# Reading a Nanobody Interface, One Mutation at a Time

## The target and the starting pose

The target was a bacterial molybdenum cofactor biosynthesis protein, possibly a single domain of it. Proteins of this kind help build the cofactor that molybdenum enzymes depend on. The binder was a nanobody of 116 residues, numbered here straight along its chain rather than by an antibody scheme.

Target sequence: MNTLEIEWRHLEKDGSTCIRCTDTGQALNEVVAKLAEECRPHGWEIKYKETKLTEEDITESNMILFNGVPIESVIPEAKASESHCESCCEITGEPTTSCRTLEIKDQLYEGIPASIVREAICELAQCCK

Starting nanobody: QVQLQESGGGLVQPGGSLRLSCAASGDISSIFAMGWYRQSPGKQRELVATIISGRPASHVYSVKGRFTISRENAKNAWYLQMNSLKPEDTGVYYCHAVTFSAEQSWGQGTQVTVSS

Every structure and every binding outcome below was computed, not measured at the bench.

In the starting pose, all three CDR loops and part of the framework faced the target. From CDR1, the binder's Phe32 packed on target Leu124 and its Ala33 on target Val69. From CDR2, Thr50 lay against target Pro70 and Ile52 against target Ser73, while the Arg55 side chain hydrogen-bonded to the backbone of target Ser73 and Val74 and packed on target Pro76. From CDR3, Ala102 packed on target Trp44 and made a backbone hydrogen bond to target Asn67, and Gln104 also hydrogen-bonded to Asn67. In the framework, Lys43 formed salt bridges with target Glu56 and Asp57, Tyr37 hydrogen-bonded to the backbone of target Gly68, and Glu46 sat close to target Glu60, a pairing of like charges.

Each variant was built on the incumbent, the best design so far.

## Val69, Asn67 and Trp44: where CDR1 meets CDR3

Engineered into the incumbent, the paired Ala33Phe and Gln104Glu mutations were predicted to loosen binding to the target. The starting design stayed the incumbent. Ala33 had been a small contact on target Val69, and Gln104 a neutral partner for target Asn67. The variant gave no pose firm enough to read new contacts from. Phenylalanine added bulk and glutamate added negative charge, and either may have hurt; the pair cannot say which did.

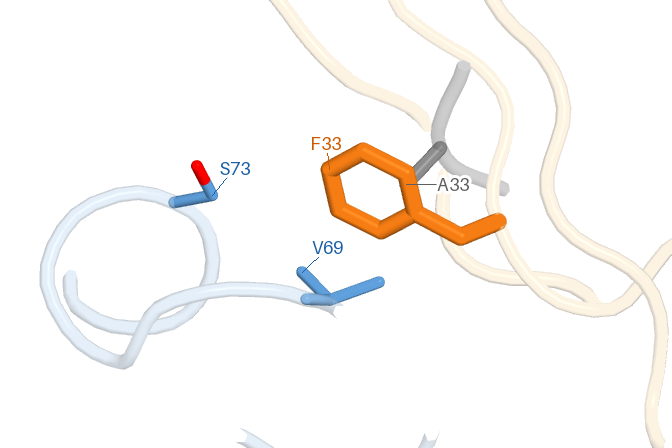
Close-up of Ala33Phe, with the old side chain in gray, the new one in orange and target residues Val69 and Ser73 in blue. Here and below, any dashes link polar atoms that lie close in one sampled model; the text goes by what most predictions agree on, which may be fewer bonds.

Ala102Lys is worth a look, because it was predicted to impair binding to the target by a large margin. The incumbent was kept. Ala102 had rested on target Trp44, and its backbone had bonded to target Asn67. No reliable pose came back for the lysine version. A likely reason is that a long, positively charged side chain was a poor match for the largely nonpolar surface of a tryptophan.

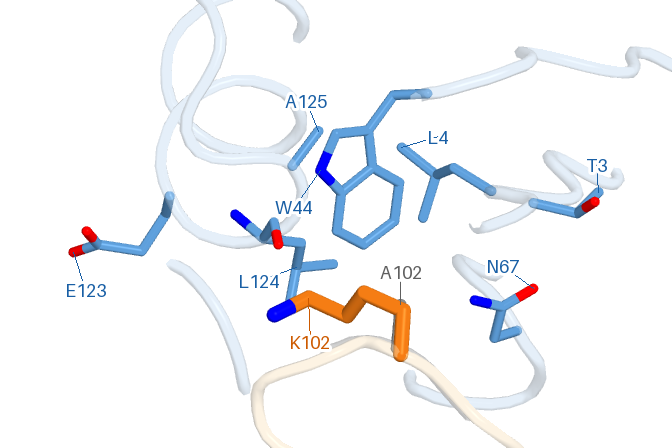
Close-up of Ala102Lys laid onto the earlier design's pose, with target residues including Trp44, Asn67, Glu123 and Leu124.

Against the incumbent, the Ala33Leu variant was predicted to lose on affinity, so the design underneath did not change. This was a single mutation, and it tested a greasy side chain smaller than phenylalanine at the same spot. The contact of Ala33 with target Val69 could not be traced into the variant, whose pose was uncertain. Leucine suits valine in polarity, so the likelier problem was size: the space beside Val69 may have had little room for more than alanine.

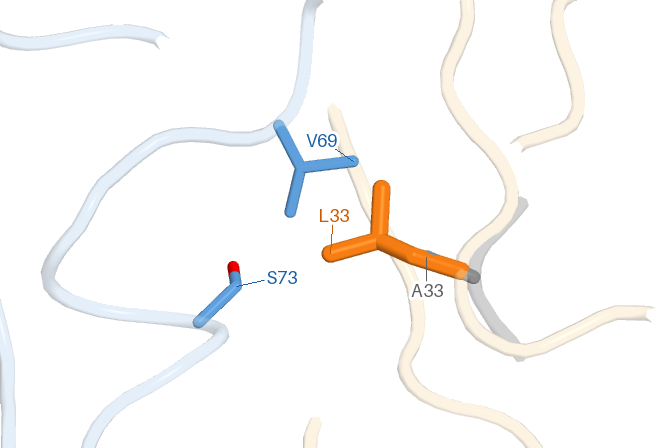
Close-up of Ala33Leu laid onto the earlier design's pose, with target residues Val69 and Ser73.

## Pro70 and Leu124: CDR2 beside CDR1

Binding to the target is what was examined for the Thr50Trp variant, and the result was a predicted loss relative to the incumbent, which stayed in place. Thr50, in CDR2, had packed on target Pro70. Tryptophan can stack well on proline in general, but here the model did not settle on a trustworthy pose. The large ring system may simply have been too big for a place that threonine filled.

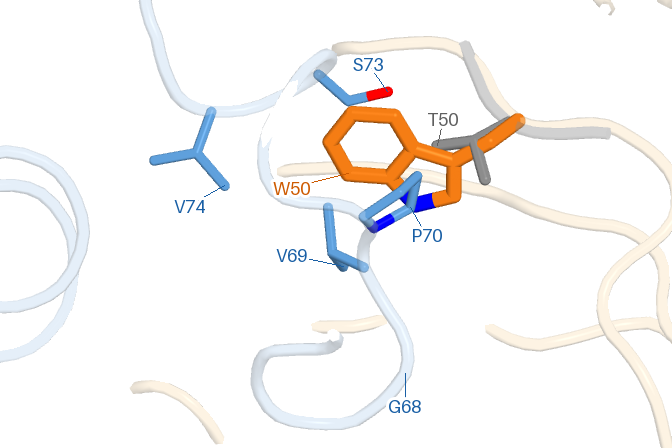
Close-up of Thr50Trp laid onto the earlier design's pose, with target residues Gly68, Val69, Pro70, Ser73 and Val74.

Engineered into the incumbent, the Phe32Asp mutation was predicted to loosen binding to the target severely. It was not carried forward. Phe32 had set an aromatic ring against target Leu124, and the aspartate variant had no dependable pose to compare with it. Swapping a nonpolar ring for a small negative charge probably left leucine facing a partner it could not use.

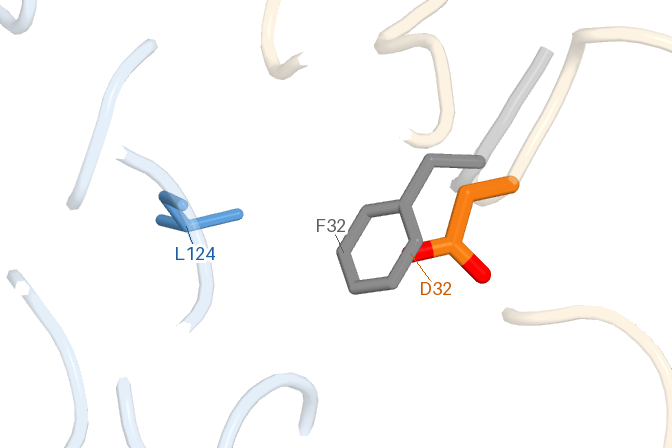
Close-up of Phe32Asp, with target residue Leu124.

Phe32Tyr is worth a look, because it was predicted to improve binding to the target. It became the new incumbent. Tyrosine kept the aromatic ring and added a hydroxyl group, and like phenylalanine before it, it packed on target Leu124. Keeping the ring explains why the contact survived, but the listed contacts do not show where the gain came from.

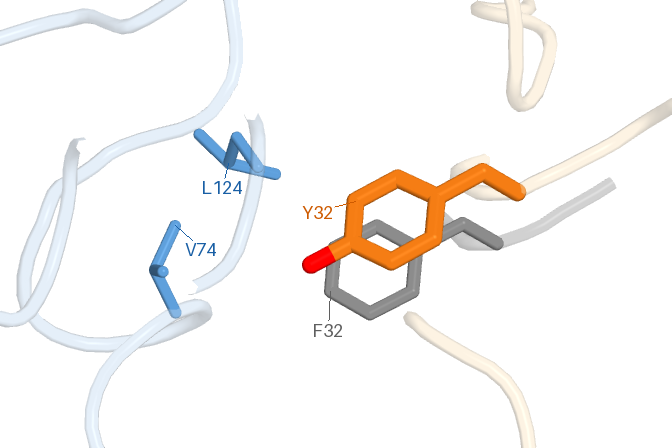
Close-up of Phe32Tyr, with target residues Val74 and Leu124.

## CDR3 and CDR2 on either side of the site

Against the incumbent, the Phe100Leu variant was predicted to lose on affinity, and by a wide margin. The Tyr32 design remained the incumbent. Phe100, in CDR3, had only grazed target Trp44, and no clear pose emerged for the leucine version. So slight a contact does not account for so large a loss. One possibility is that the aromatic ring mattered more to the shape of the loop than to the target directly.

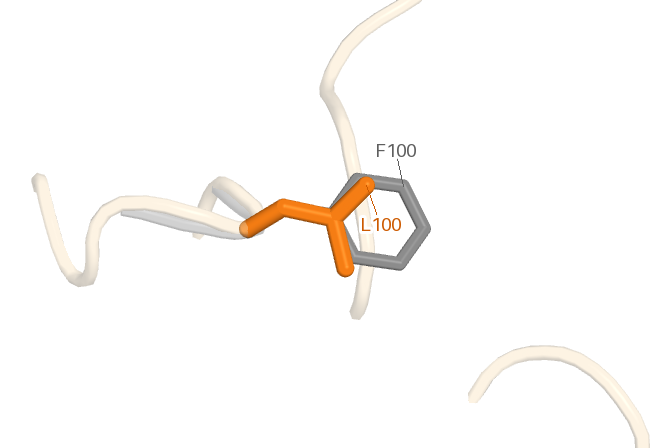
Close-up of Phe100Leu laid onto the earlier design's pose, with no target residue close enough to be drawn.

Binding to the target is what was examined for the variant carrying both Arg55Lys and Ala102Arg, and the result was a large predicted loss relative to the incumbent, which was retained. Arg55 had hydrogen-bonded to the backbone of target Ser73 and Val74 and packed on target Pro76; Ala102 had packed on target Trp44. Neither replacement could be placed with confidence. Arginine at 102 repeated the long, positive character of the lysine that had fared badly there alone, so it may well have contributed. What Arg55Lys did, keeping the charge but changing the side chain's shape, cannot be separated out.

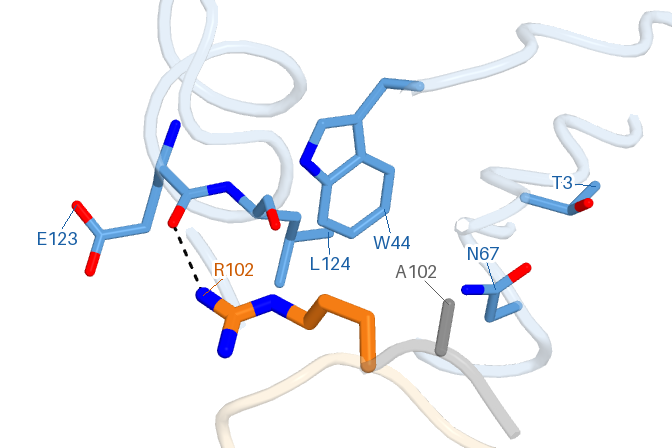
Close-up of Ala102Arg, with target residues Thr3, Trp44, Asn67, Glu123 and Leu124.

Engineered into the incumbent, the Ile52Val mutation was predicted to tighten binding to the target, and the variant became the new incumbent. Position 52 lies in CDR2, where isoleucine had packed on target Ser73. Valine, slightly smaller and equally nonpolar, made the same contact. The contacts therefore leave the improvement unexplained, though a slightly easier fit is possible.

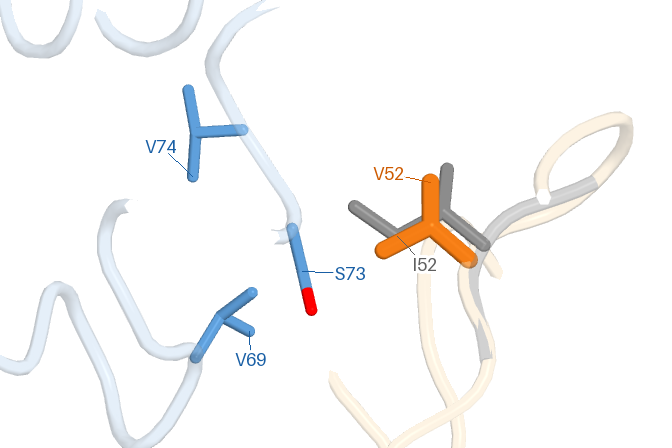
Close-up of Ile52Val, with target residues Val69, Ser73 and Val74.

Arg55Met is worth a look, because it was predicted to impair binding to the target heavily. The incumbent was unchanged. In that design Arg55 held the backbone of target Ser73 and Val74 by hydrogen bonds, packed on target Pro76 and formed a salt bridge with target Glu123. The methionine variant yielded no pose worth interpreting. Methionine is long and flexible, but it has no charge and cannot replace those polar contacts, which probably accounts for much of the loss.

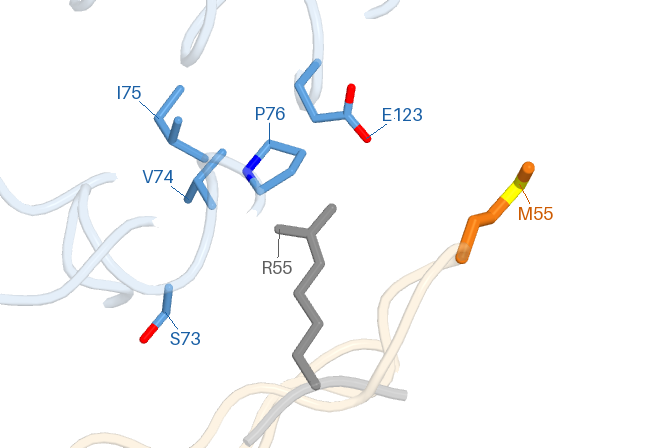
Close-up of Arg55Met laid onto the earlier design's pose, with target residues Ser73, Val74, Ile75, Pro76 and Glu123.

## Leu124 and the Ser73 to Pro76 stretch

Against the incumbent, the variant combining Tyr32Phe with Thr50Pro was predicted to lose on affinity, again by a large margin, and it was set aside. Here a pose could be read, and it had shifted. Phe32 now touched target Trp44 and Asn67 as well as Leu124, and Pro50 still packed on target Pro70. Elsewhere the binder's Val52 reached target Leu124, and Phe100 packed on target Asn2 and made a backbone hydrogen bond with target Thr3. In exchange, the binder's Tyr37 lost both its packing on target Gly68 and its hydrogen bond to that residue's backbone. The new contacts evidently did not compensate in the prediction. The two mutations came together, so the shift cannot be pinned on either.

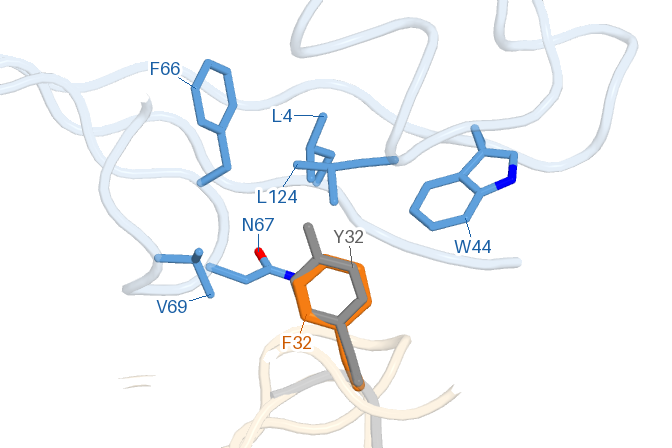
Close-up of Tyr32Phe with the old binder laid onto the new pose, showing target residues including Trp44, Asn67, Val69 and Leu124.

Binding to the target is what was examined for the Tyr32Val variant, and the result was a large predicted loss relative to the incumbent, which carried on. Tyr32 had packed on target Leu124; with valine, the pose was too uncertain to interpret. Valine is nonpolar, as leucine is, so polarity alone was not the issue. The missing aromatic ring, with its broader surface, is the more plausible cause.

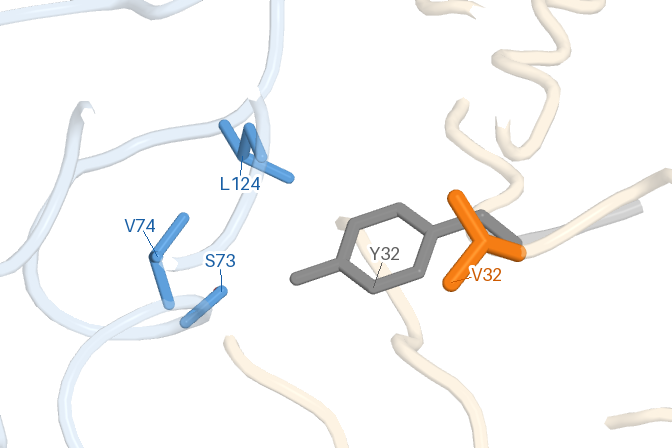
Close-up of Tyr32Val, with target residues Ser73, Val74 and Leu124.

Engineered into the incumbent, the Arg55Phe mutation was predicted to loosen binding to the target greatly, and it went no further. The arginine it replaced had its hydrogen bonds to the backbone of target Ser73 and Val74, its packing on target Pro76 and its salt bridge with target Glu123. Phenylalanine could in principle pack on proline, yet no convincing pose appeared. As with methionine, the loss of charge and hydrogen bonding is the likeliest reason.

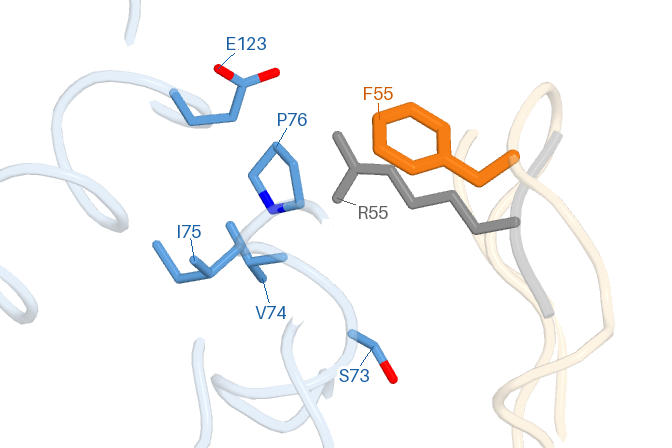
Close-up of Arg55Phe laid onto the earlier design's pose, with target residues Ser73, Val74, Ile75, Pro76 and Glu123.

## CDR3 over Trp44

Ala102Leu is worth a look, because it was predicted to improve binding to the target, and it became the new incumbent. Ala102 had packed on target Trp44 alone. Leu102 packed on target Leu4, Trp44, Asn67 and Leu124, with a backbone hydrogen bond to Asn67. The binder's Leu47 also gained packing on target Met63, while its Gln104 gave up a hydrogen bond to Asn67. A larger nonpolar side chain in a mostly nonpolar spot is a reasonable explanation, and it fits the poor showing of lysine there.

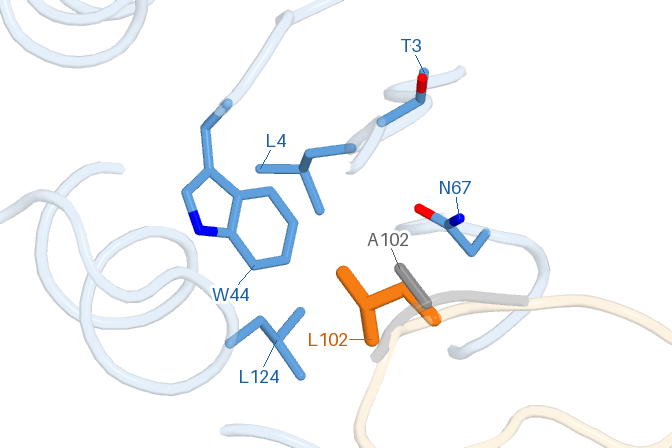
Close-up of Ala102Leu, with target residues Thr3, Leu4, Trp44, Asn67 and Leu124.

Against the incumbent, the variant with Ser53Pro and Ser101Thr was predicted to win on affinity, and it took over as incumbent. Position 53, in CDR2, had no lasting contact with the target before or after. Position 101, in CDR3, only brushed target Asn2 and Trp44 in both versions. The contacts do not explain the gain, and the two mutations cannot be ranked against each other.

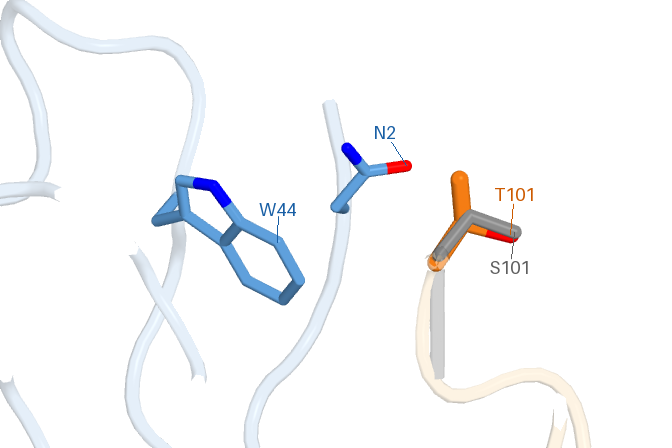
Close-up of Ser101Thr, with target residues Asn2 and Trp44.

## The final design

That variant was the overall best, predicted to bind far better than the starting design. It carried Phe32Tyr, Ile52Val, Ser53Pro, Ser101Thr and Ala102Leu, and its interface was modelled with confidence.

Final nanobody: QVQLQESGGGLVQPGGSLRLSCAASGDISSIYAMGWYRQSPGKQRELVATIVPGRPASHVYSVKGRFTISRENAKNAWYLQMNSLKPEDTGVYYCHAVTFTLEQSWGQGTQVTVSS

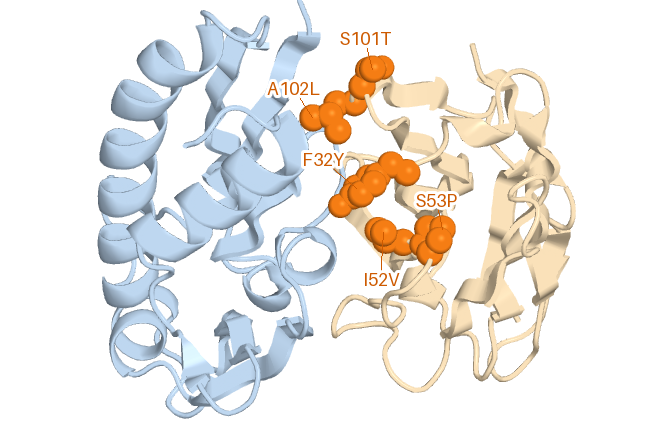
The whole final complex, with the target in pale blue, the binder in pale orange and the side chains that differ from the start as orange spheres.

## What this target wants from a binder

The predictions favored an aromatic residue at binder position 32, against target Leu124. Tyrosine did better than phenylalanine, while aspartate and valine cost a great deal. At 102, they favored a medium-sized nonpolar side chain among target Leu4, Trp44, Asn67 and Leu124. Lysine failed badly there, and arginine did no better in company with Arg55Lys.

Arginine at 55 was worth protecting for its hold on the backbone of target Ser73 and Val74. Uncharged methionine and phenylalanine both brought large predicted losses, and lysine was never tested alone.

Small residues suited positions 33 and 50, near target Val69 and Pro70. Leucine at 33 and tryptophan at 50 were each unfavorable alone; phenylalanine at 33 and proline at 50 also accompanied losses, but only in pairs. Valine was preferred to isoleucine at 52, and phenylalanine at 100 was best left alone, though the contacts explain neither result. The same caution covers proline at 53 and threonine at 101, which were favored only as a pair.

In short, the predictions favored filling the nonpolar ground around Trp44 and Leu124, keeping Arg55, and avoiding both charge at 32 or 102 and extra bulk at 33 or 50.